The target is a nucleotidyltransferase from Alphaproteobacteria.

Target sequence: MTTPPNDVYAREVVMARVGHLIRRKQREIERITRILRAFFDPSQVQAPEPGQIKRIILIGPYARRTWYEDSRTIDFSDYELWIVVNHPLFTDERCWQRARDVIRSELGDRCAVDLEIYAKSDIRVAKAERDTFILDRIEAGITLHRSSRDAPLAARGGGRART

Starting minibinder: RRRRRRRRSSDDDTDREAFLFLFQIYNKLEFDYRLSRRRAALSGSSRDAEELRLLRELMKLLRAEMRRYFDDYDARRSS

Predicted complex (target, then binder):
């Protein structure tokens, strides 16, 4: 039922990309990422999904490398995640309430998570309008997950596609 | 004279709301499925195994319906 190679590599990628954080924070971020992917990853259920997470990006204090110096506020600092989805329908809050509930249940109230959901079209508009608020945060953020579904189907199984 | 914005058809609104409604149900079932799977693994009972099988079947049917509404909605927005 599982697809172990992808899940193992995904966990290792997240842990490496937040390697500047203490181990507890690394594990919490990996767990949040895994929960979010599970709501939109059909490999667990062996059926196609209409929705797709394109990117999960860590932003805010945990993405910046200068605040993580034993501040007591670390235990109460929110994890700030931006999620890029394939279609505007999935930006509706009704799509994310269960994911928020599961994160709270598994990580507890002390691990507050702030999710902001953008469609790919929102990012495209931001680029066209040169909206530096969105673009700078994406650039400074740490990509925790990037879907391979953006690649052409033939390139999906062969590794990276040639441009 | 103000040009009226093109309105979505009532079919667009219906497909959108149907999709979102089913999506919320799917997410609840997905969560329940994961809990039921863990319970069935721990108990080994035939009742838990049957519940898990039923949830899996419901999720497959629900996903097919969600896909139909999504495709219909997306096609009309693209035309």
């Amino acid at each position: 039922m599982t697809t172990p190679p992808n899940d193992v590599y995904a966990r290792e990628v997240v842990m490496a990309r937040v390697g500047h954080l203490i181990r507890r924070k690394q594990r919490e971020i990996e767990r949040i990422t895994r929960i979010l992917r599970a709501f939109f990853d059909p490999s667990q259920v062996q059926a196609p999904e209409p929705g797709q997470i394109k990117r999960i990006i860590l932003i805010g204090p945990y993405a910046r490398r200068t605040w993580y110096e034993d501040s007591r506020t670390i235990d109460f600092s929110d994890y700030e995640l931006w999620i890029v989805v394939n279609h505007p329908l999935f930006t509706d809050e009704r799509c994310w309430q269960r994911a928020r509930d599961v994160i709270r249940s598994e990580l507890g109230d002390r691990c507050a998570v702030d999710l902001e959901i953008y469609a790919k079209s929102d990012i495209r508009v931001a680029k066209a309008e040169r909206d530096t608020f969105i673009l700078d945060r994406i650039e400074a953020g740490i990509t925790l997950h990037r879907s391979s579904r953006d690649a052409p189907l033939a390139a999906r199984g062969g590794g990276r596609a040639r441009t | 004279r103000r040009r009226r914005r093109r309105r979505r058809s009532s079919d667009d609104d219906t497909d959108r709301e149907a999709f979102l409604f089913l999506f919320q149900i799917y997410n609840k079932l997905e969560f329940d499925y994961r809990l039921s799977r863990r319970r069935a693994a721990l108990s080994g009972s035939s009742r838990d195994a049957e519940e898990l099988r039923l949830l899996r079947e419901l999720m497959k049917l629900l996903r097919a319906e969600m896909r139909r509404y999504f495709d219909d909605y997306d096609a009309r927005r693209s035309s």

Every structure and outcome here is a computed prediction, and none is a laboratory measurement.

We begin with L20->I + Q24->R + Y26->N, all in the binder's first helix, and predicted affinity decreases. In the starting design, L20 rests on the target's R94 and C95, Q24 grazes R94, and Y26 hydrogen-bonds to the target's E49. The variant has no reliable pose, so we cannot see what replaces these contacts. Plausibly, asparagine is too short to reach E49, or the new arginine is repelled by R94.

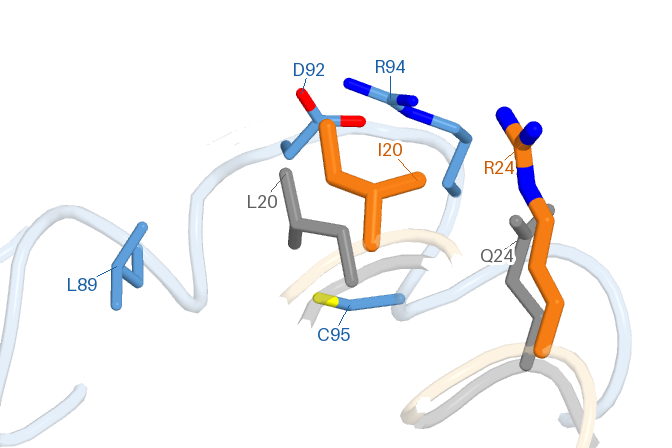
L20->I + Q24->R laid onto the earlier pose near target L89, D92, R94 and C95, with old side chains gray, new ones orange and target residues blue. In every panel, a dashed line is a polar contact in that particular model; only those that persist from model to model count as bonds in the text.

L20->V + F23->N + Q24->L is a poorer predicted binder than the start. The binder's F23 lies against a hydrophobic patch formed by the target's F40, F90 and C95, and a small polar amide is an unlikely substitute for that ring. But the complex is too uncertain to inspect, and the other two substitutions, both beside the target's R94, could also contribute.

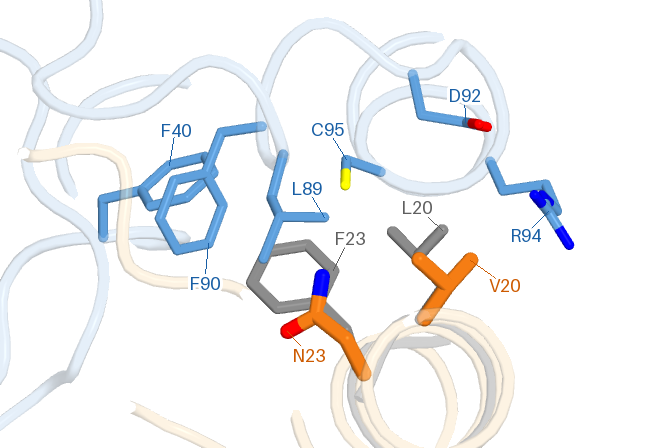
F23->N + L20->V laid onto the earlier pose, with target F40, F90, D92, R94 and C95.

With F23->S + N27->Y + R67->Q, the design ranks lower. Serine removes the ring at 23, tyrosine adds bulk where N27 meets the target's F39, and glutamine shortens a second-helix side chain that lies on the target's P50. No dependable pose emerges, though an uncovered hydrophobic patch is again a reasonable suspicion.

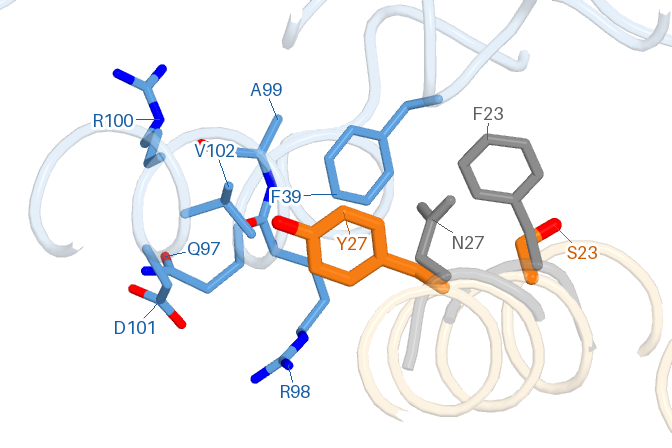
N27->Y + F23->S laid onto the earlier pose, with target F39, Q97, R98 and V102.

N27->L + Y33->R + F70->M is predicted to diminish binding. The binder's F70 sits among the target's P50, H87, L89 and F90, N27 touches the target's F39, and Y33 has no regular partner. The variant trades a rigid ring for a flexible chain, removes an amide and adds a charge. Without a trustworthy pose, we cannot say which matters.

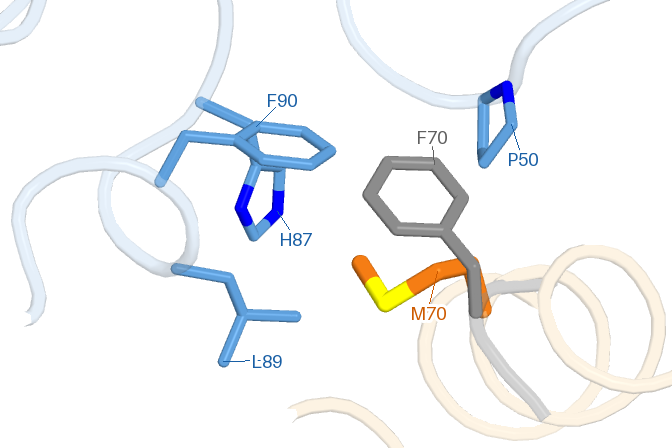
F70->M laid onto the earlier pose, with target P50, H87, L89 and F90.

For L20->Q + D74->Y, predicted affinity falls. Glutamine brings a polar group to the spot where leucine covers the target's R94 and C95, while tyrosine replaces the small carboxylate that hydrogen-bonds to the target's H87. Either could be costly, and the variant's placement is too doubtful to separate them.

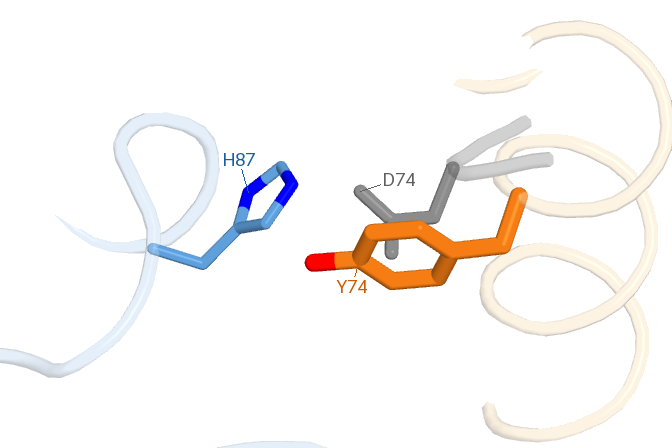
D74->Y laid onto the earlier pose, with target H87.

F19->N + F23->Y + R37->S ranks below the start, again with no well-defined complex. The binder's F19 covers the target's L89 and F90, a greasy surface that asparagine should suit poorly. Tyrosine keeps the ring at 23 and adds a hydroxyl, and R37 has no consistent contact to lose. The chemistry points toward position 19, but this variant does not isolate it.

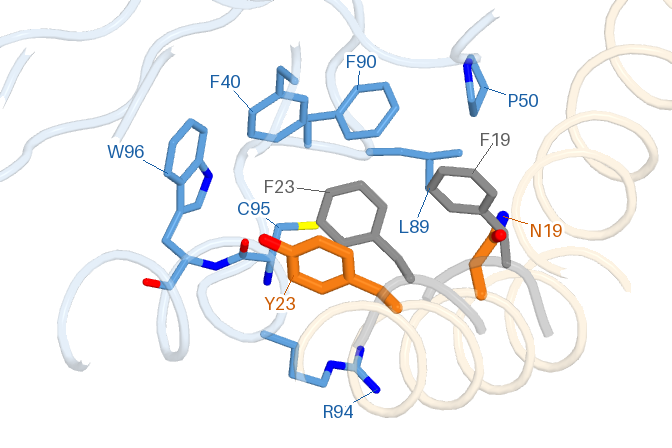
F23->Y + F19->N laid onto the earlier pose, with target F40, L89, F90 and C95.

Next, E17->Q + F19->L is predicted to be harmful. Glutamine gives up the charge behind the binder's salt bridge to the target's R94, and leucine offers the target's L89 and F90 less surface than phenylalanine does. Both substitutions look conservative, yet together they leave the binder without a convincing pose.

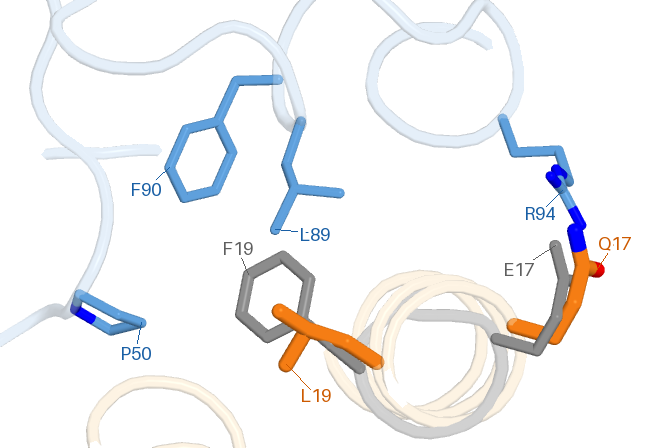
F19->L + E17->Q laid onto the earlier pose, with target L89, F90 and R94.

Y26->R + E30->Q makes a poorer predicted binder. Y26 hydrogen-bonds to the target's E49, while E30 only brushes the target's A38. On paper, arginine could pair with E49, but no credible pose supports that. Perhaps the position needs the tyrosine ring as well as a hydrogen-bond donor, although the substitution at 30 clouds that inference.

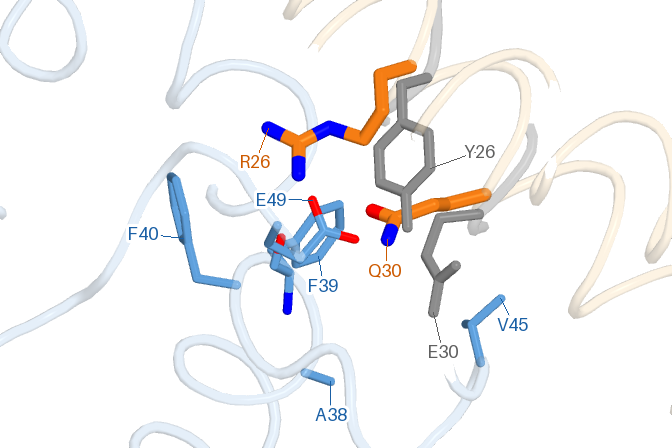
Y26->R + E30->Q laid onto the earlier pose, with target A38, V45 and E49.

R16->L, on its own, decreases predicted affinity. This arginine in the binder's first helix forms a salt bridge with D92 in a target loop, and leucine can offer a carboxylate neither a charge nor a hydrogen bond. The new pose is unreliable, but here the loss traces to one position, and the missing charge pair is the likely reason.

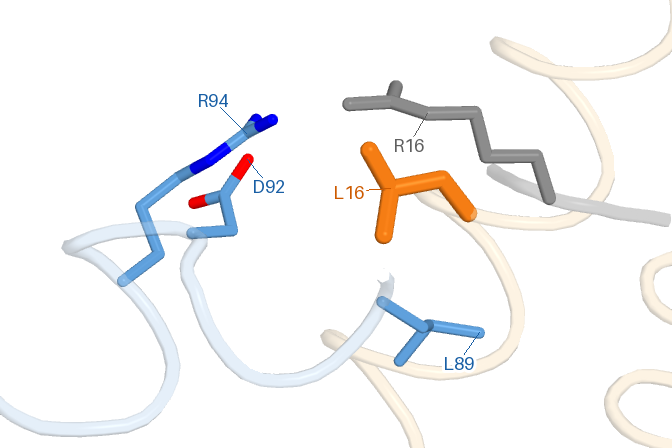
R16->L, with target L89, D92 and R94.

F31->L + F70->M is predicted to boost binding and becomes the running best. Where F31 lay against the target's R98, leucine scarcely reaches it. M70 keeps the target's P50, H87 and F90 but lets go of L89, and the binder's R34 now approaches the like-charged R98. These contacts do not explain the gain. We have seen F70->M in a variant that ranked lower, so its companions evidently matter.

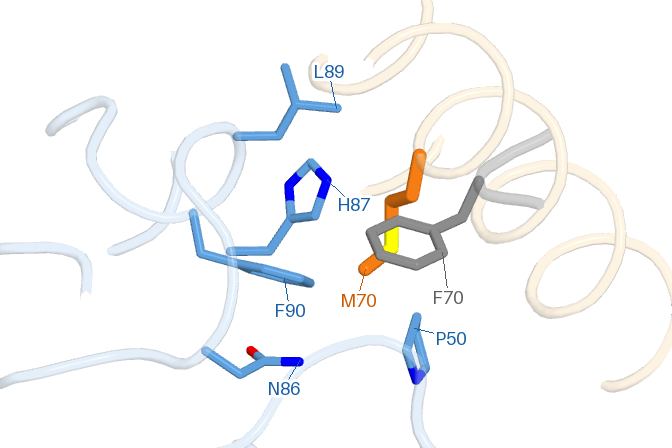
F70->M, with target P50, H87, L89 and F90.

Building on that design, R3->I + N27->Q + R56->D ranks higher, and all three are carried forward. N27, by now resting on the target's R98, gives way to a longer amide that lightly touches the target's F39, F40, C95 and R98. Positions 3 and 56 have no stable contact before or after. The binder's R34 is no longer close to R98, and its R63 stops packing on the target's E49. Removing two arginines may ease repulsion from an arginine-rich target, but no single substitution can claim the gain.

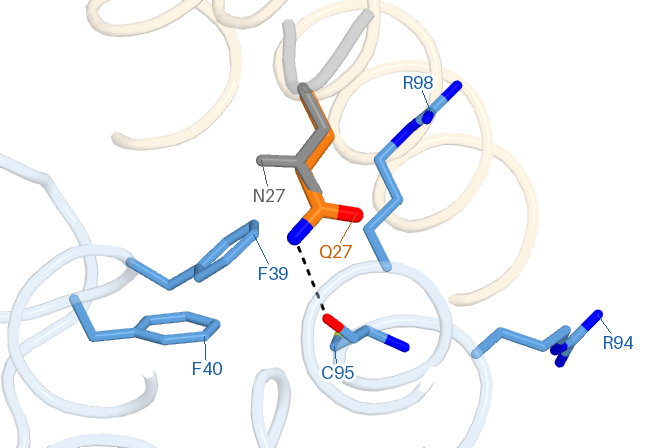
N27->Q, with target F39, F40, C95 and R98.

R67->Y increases predicted affinity and joins the running best. At this stage, the second-helix arginine hydrogen-bonds to the backbone of the target's P48. Tyrosine keeps that bond, also reaches the backbone of the target's E49, and lies against P50 as the pose shifts. Aromatic rings pack well on proline, so a ring tipped with a hydroxyl seems well matched to this loop.

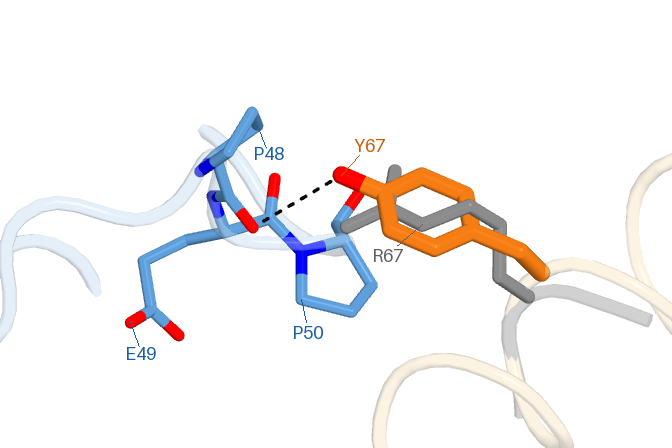
R67->Y, with target P48, E49 and P50.

E17->D + F23->Y + Y33->V is predicted to be harmless, ranking about level with the running best, which stays in place. The shorter aspartate loses the salt bridge to the target's R94, Y23 covers the target's F40, F90 and C95 as phenylalanine did, and position 33 remains without a partner. The pose moves, and the binder's I3 finds the target's Y118, D122 and I134. Gains and losses may cancel, but tyrosine appears tolerable at 23.

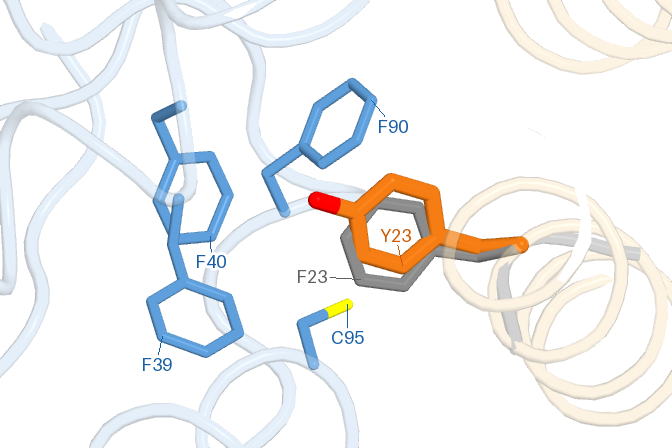
F23->Y, with target F39, F40, F90 and C95.

F19->L, now tested alone, is predicted to diminish binding. Leucine still meets the target's L89 and F90, but the binder settles differently. Its L20 exchanges the target's D92 for C95, and its M66 loses the target's F90. The larger, flatter phenylalanine probably helps seat both helices on this patch, in a way that hydrophobicity alone does not.

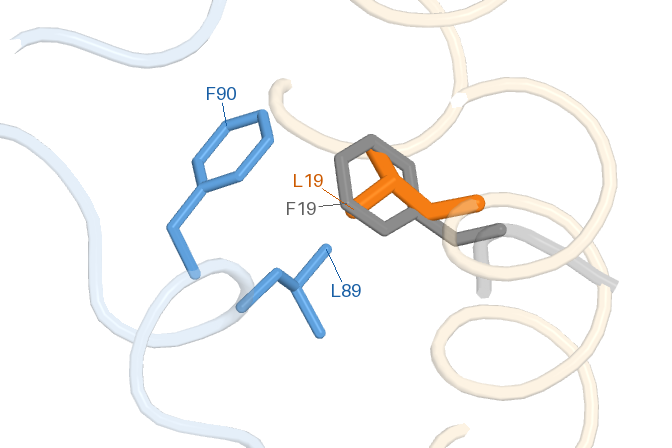
F19->L, with target L89 and F90.

R5->L + L20->V + Y73->W is a better predicted binder and takes over as the running best. Position 5, in the binder's N-terminal tail, stays clear of the target. V20 retains leucine's contact with the target's D92 and adds R94. W73 lies on the target's H87 and L89, giving up the contact tyrosine had with P88. As the pose adjusts, the binder's E30 meets the target's V45, its R34 packs on the target's Q44, and its R37 hydrogen-bonds to the Q44 backbone. That wider footprint may explain the gain, which belongs to the combination.

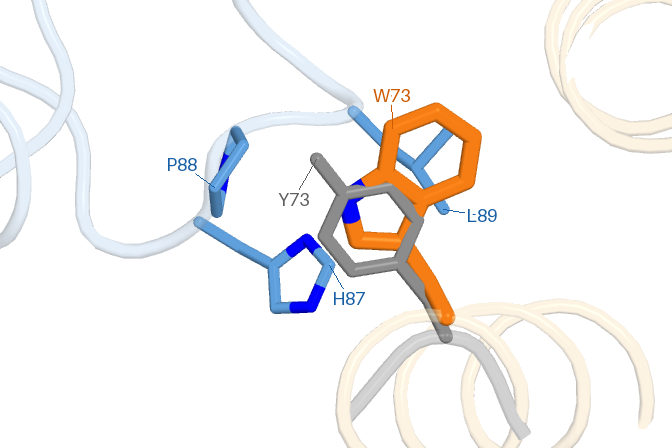
Y73->W, with target H87, P88 and L89.

With I3->F + F19->L + W73->V, predicted affinity decreases sharply. L19 still touches the target's L89 and F90, and V73 its H87 and L89, but both are much smaller than the rings they replace. The binder's E30 and R37 lose their hold on the target's V45 and Q44. New contacts from F3 to the target's F133, and from the binder's R16 to L89, do not compensate. F19->L has already ranked lower alone, and shrinking a second side chain on L89 plausibly deepens the loss.

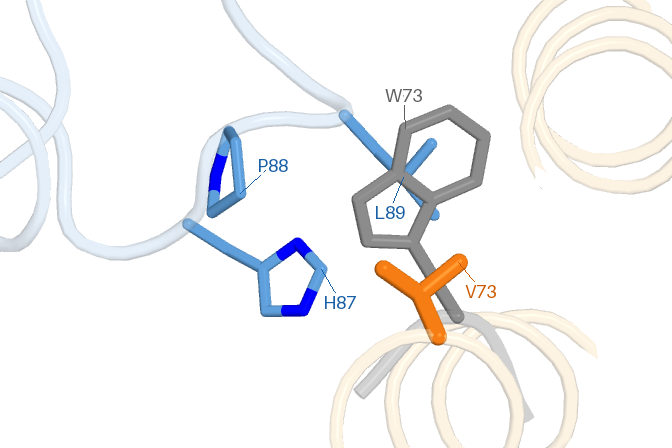
W73->V, with target H87, P88 and L89.

R2->S leaves predicted affinity essentially unchanged, and it is not kept. Neither arginine nor serine makes a lasting contact from this spot in the binder's tail. Removing a positive charge is therefore not automatically a gain.

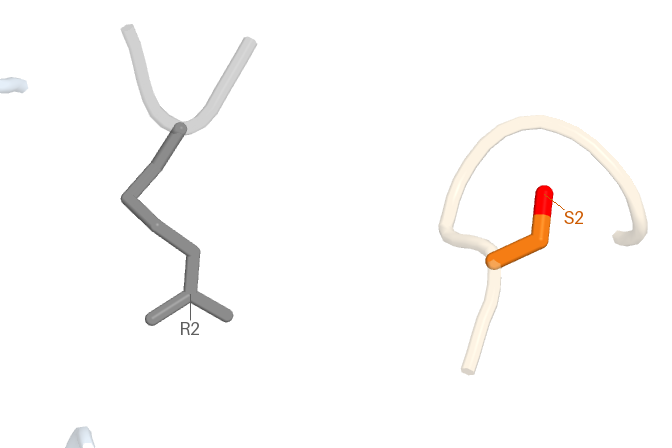
R2->S, with the old binder laid onto the new pose and no target residue near enough to draw.

The best design overall carries R3->I + R5->L + L20->V + N27->Q + F31->L + R56->D + R67->Y + F70->M + Y73->W. It ranks far higher than the start, and its interface is predicted with confidence.

Final minibinder: RRIRLRRRSSDDDTDREAFVFLFQIYQKLELDYRLSRRRAALSGSSRDAEELRLLDELMKLLRAEMYRYMDDWDARRSS

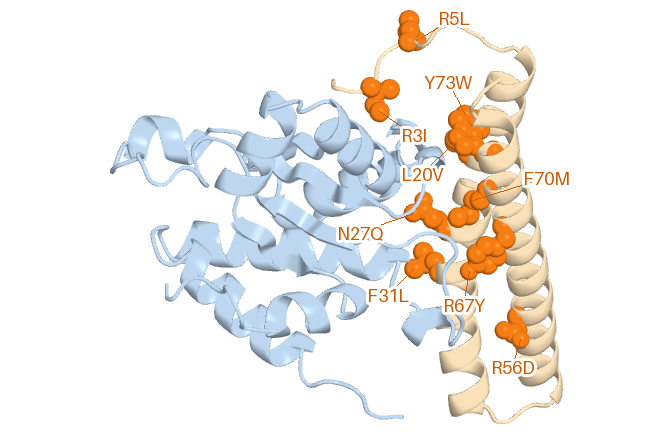
The final complex, with the target pale blue, the binder pale orange and side chains that differ from the start as orange spheres.

So what does this target want? The predictions favor a hydrophobic center with aromatic side chains at two binder positions: phenylalanine at 19, on the target's L89 and F90, and phenylalanine or possibly tyrosine at 23, on its F40, F90 and C95. From the binder's second helix, they favor tyrosine at 67 against the target's P50. Beside it, the best design places M66 and M70 on P50 and F90, and a large ring, W73, on the target's H87 and L89. Its M70 and W73, like its V20 by the target's D92 and R94 and its Q27 by F39 and R98, are supported only in combination.

Around that center, the predictions favor polar partners. The clearest is the binder's R16 at the target's D92, although the final model shows packing there instead of a salt bridge. The best design also pairs its E17 with the target's R94, Y26 with E49, D74 with H87, and R34 and R37 with Q44.

On the predicted evidence, avoid leucine at 16 or 19. With less certainty, since these came with other substitutions, avoid small polar residues at 19 or 23, a small side chain at 73, and giving up Y26 or D74.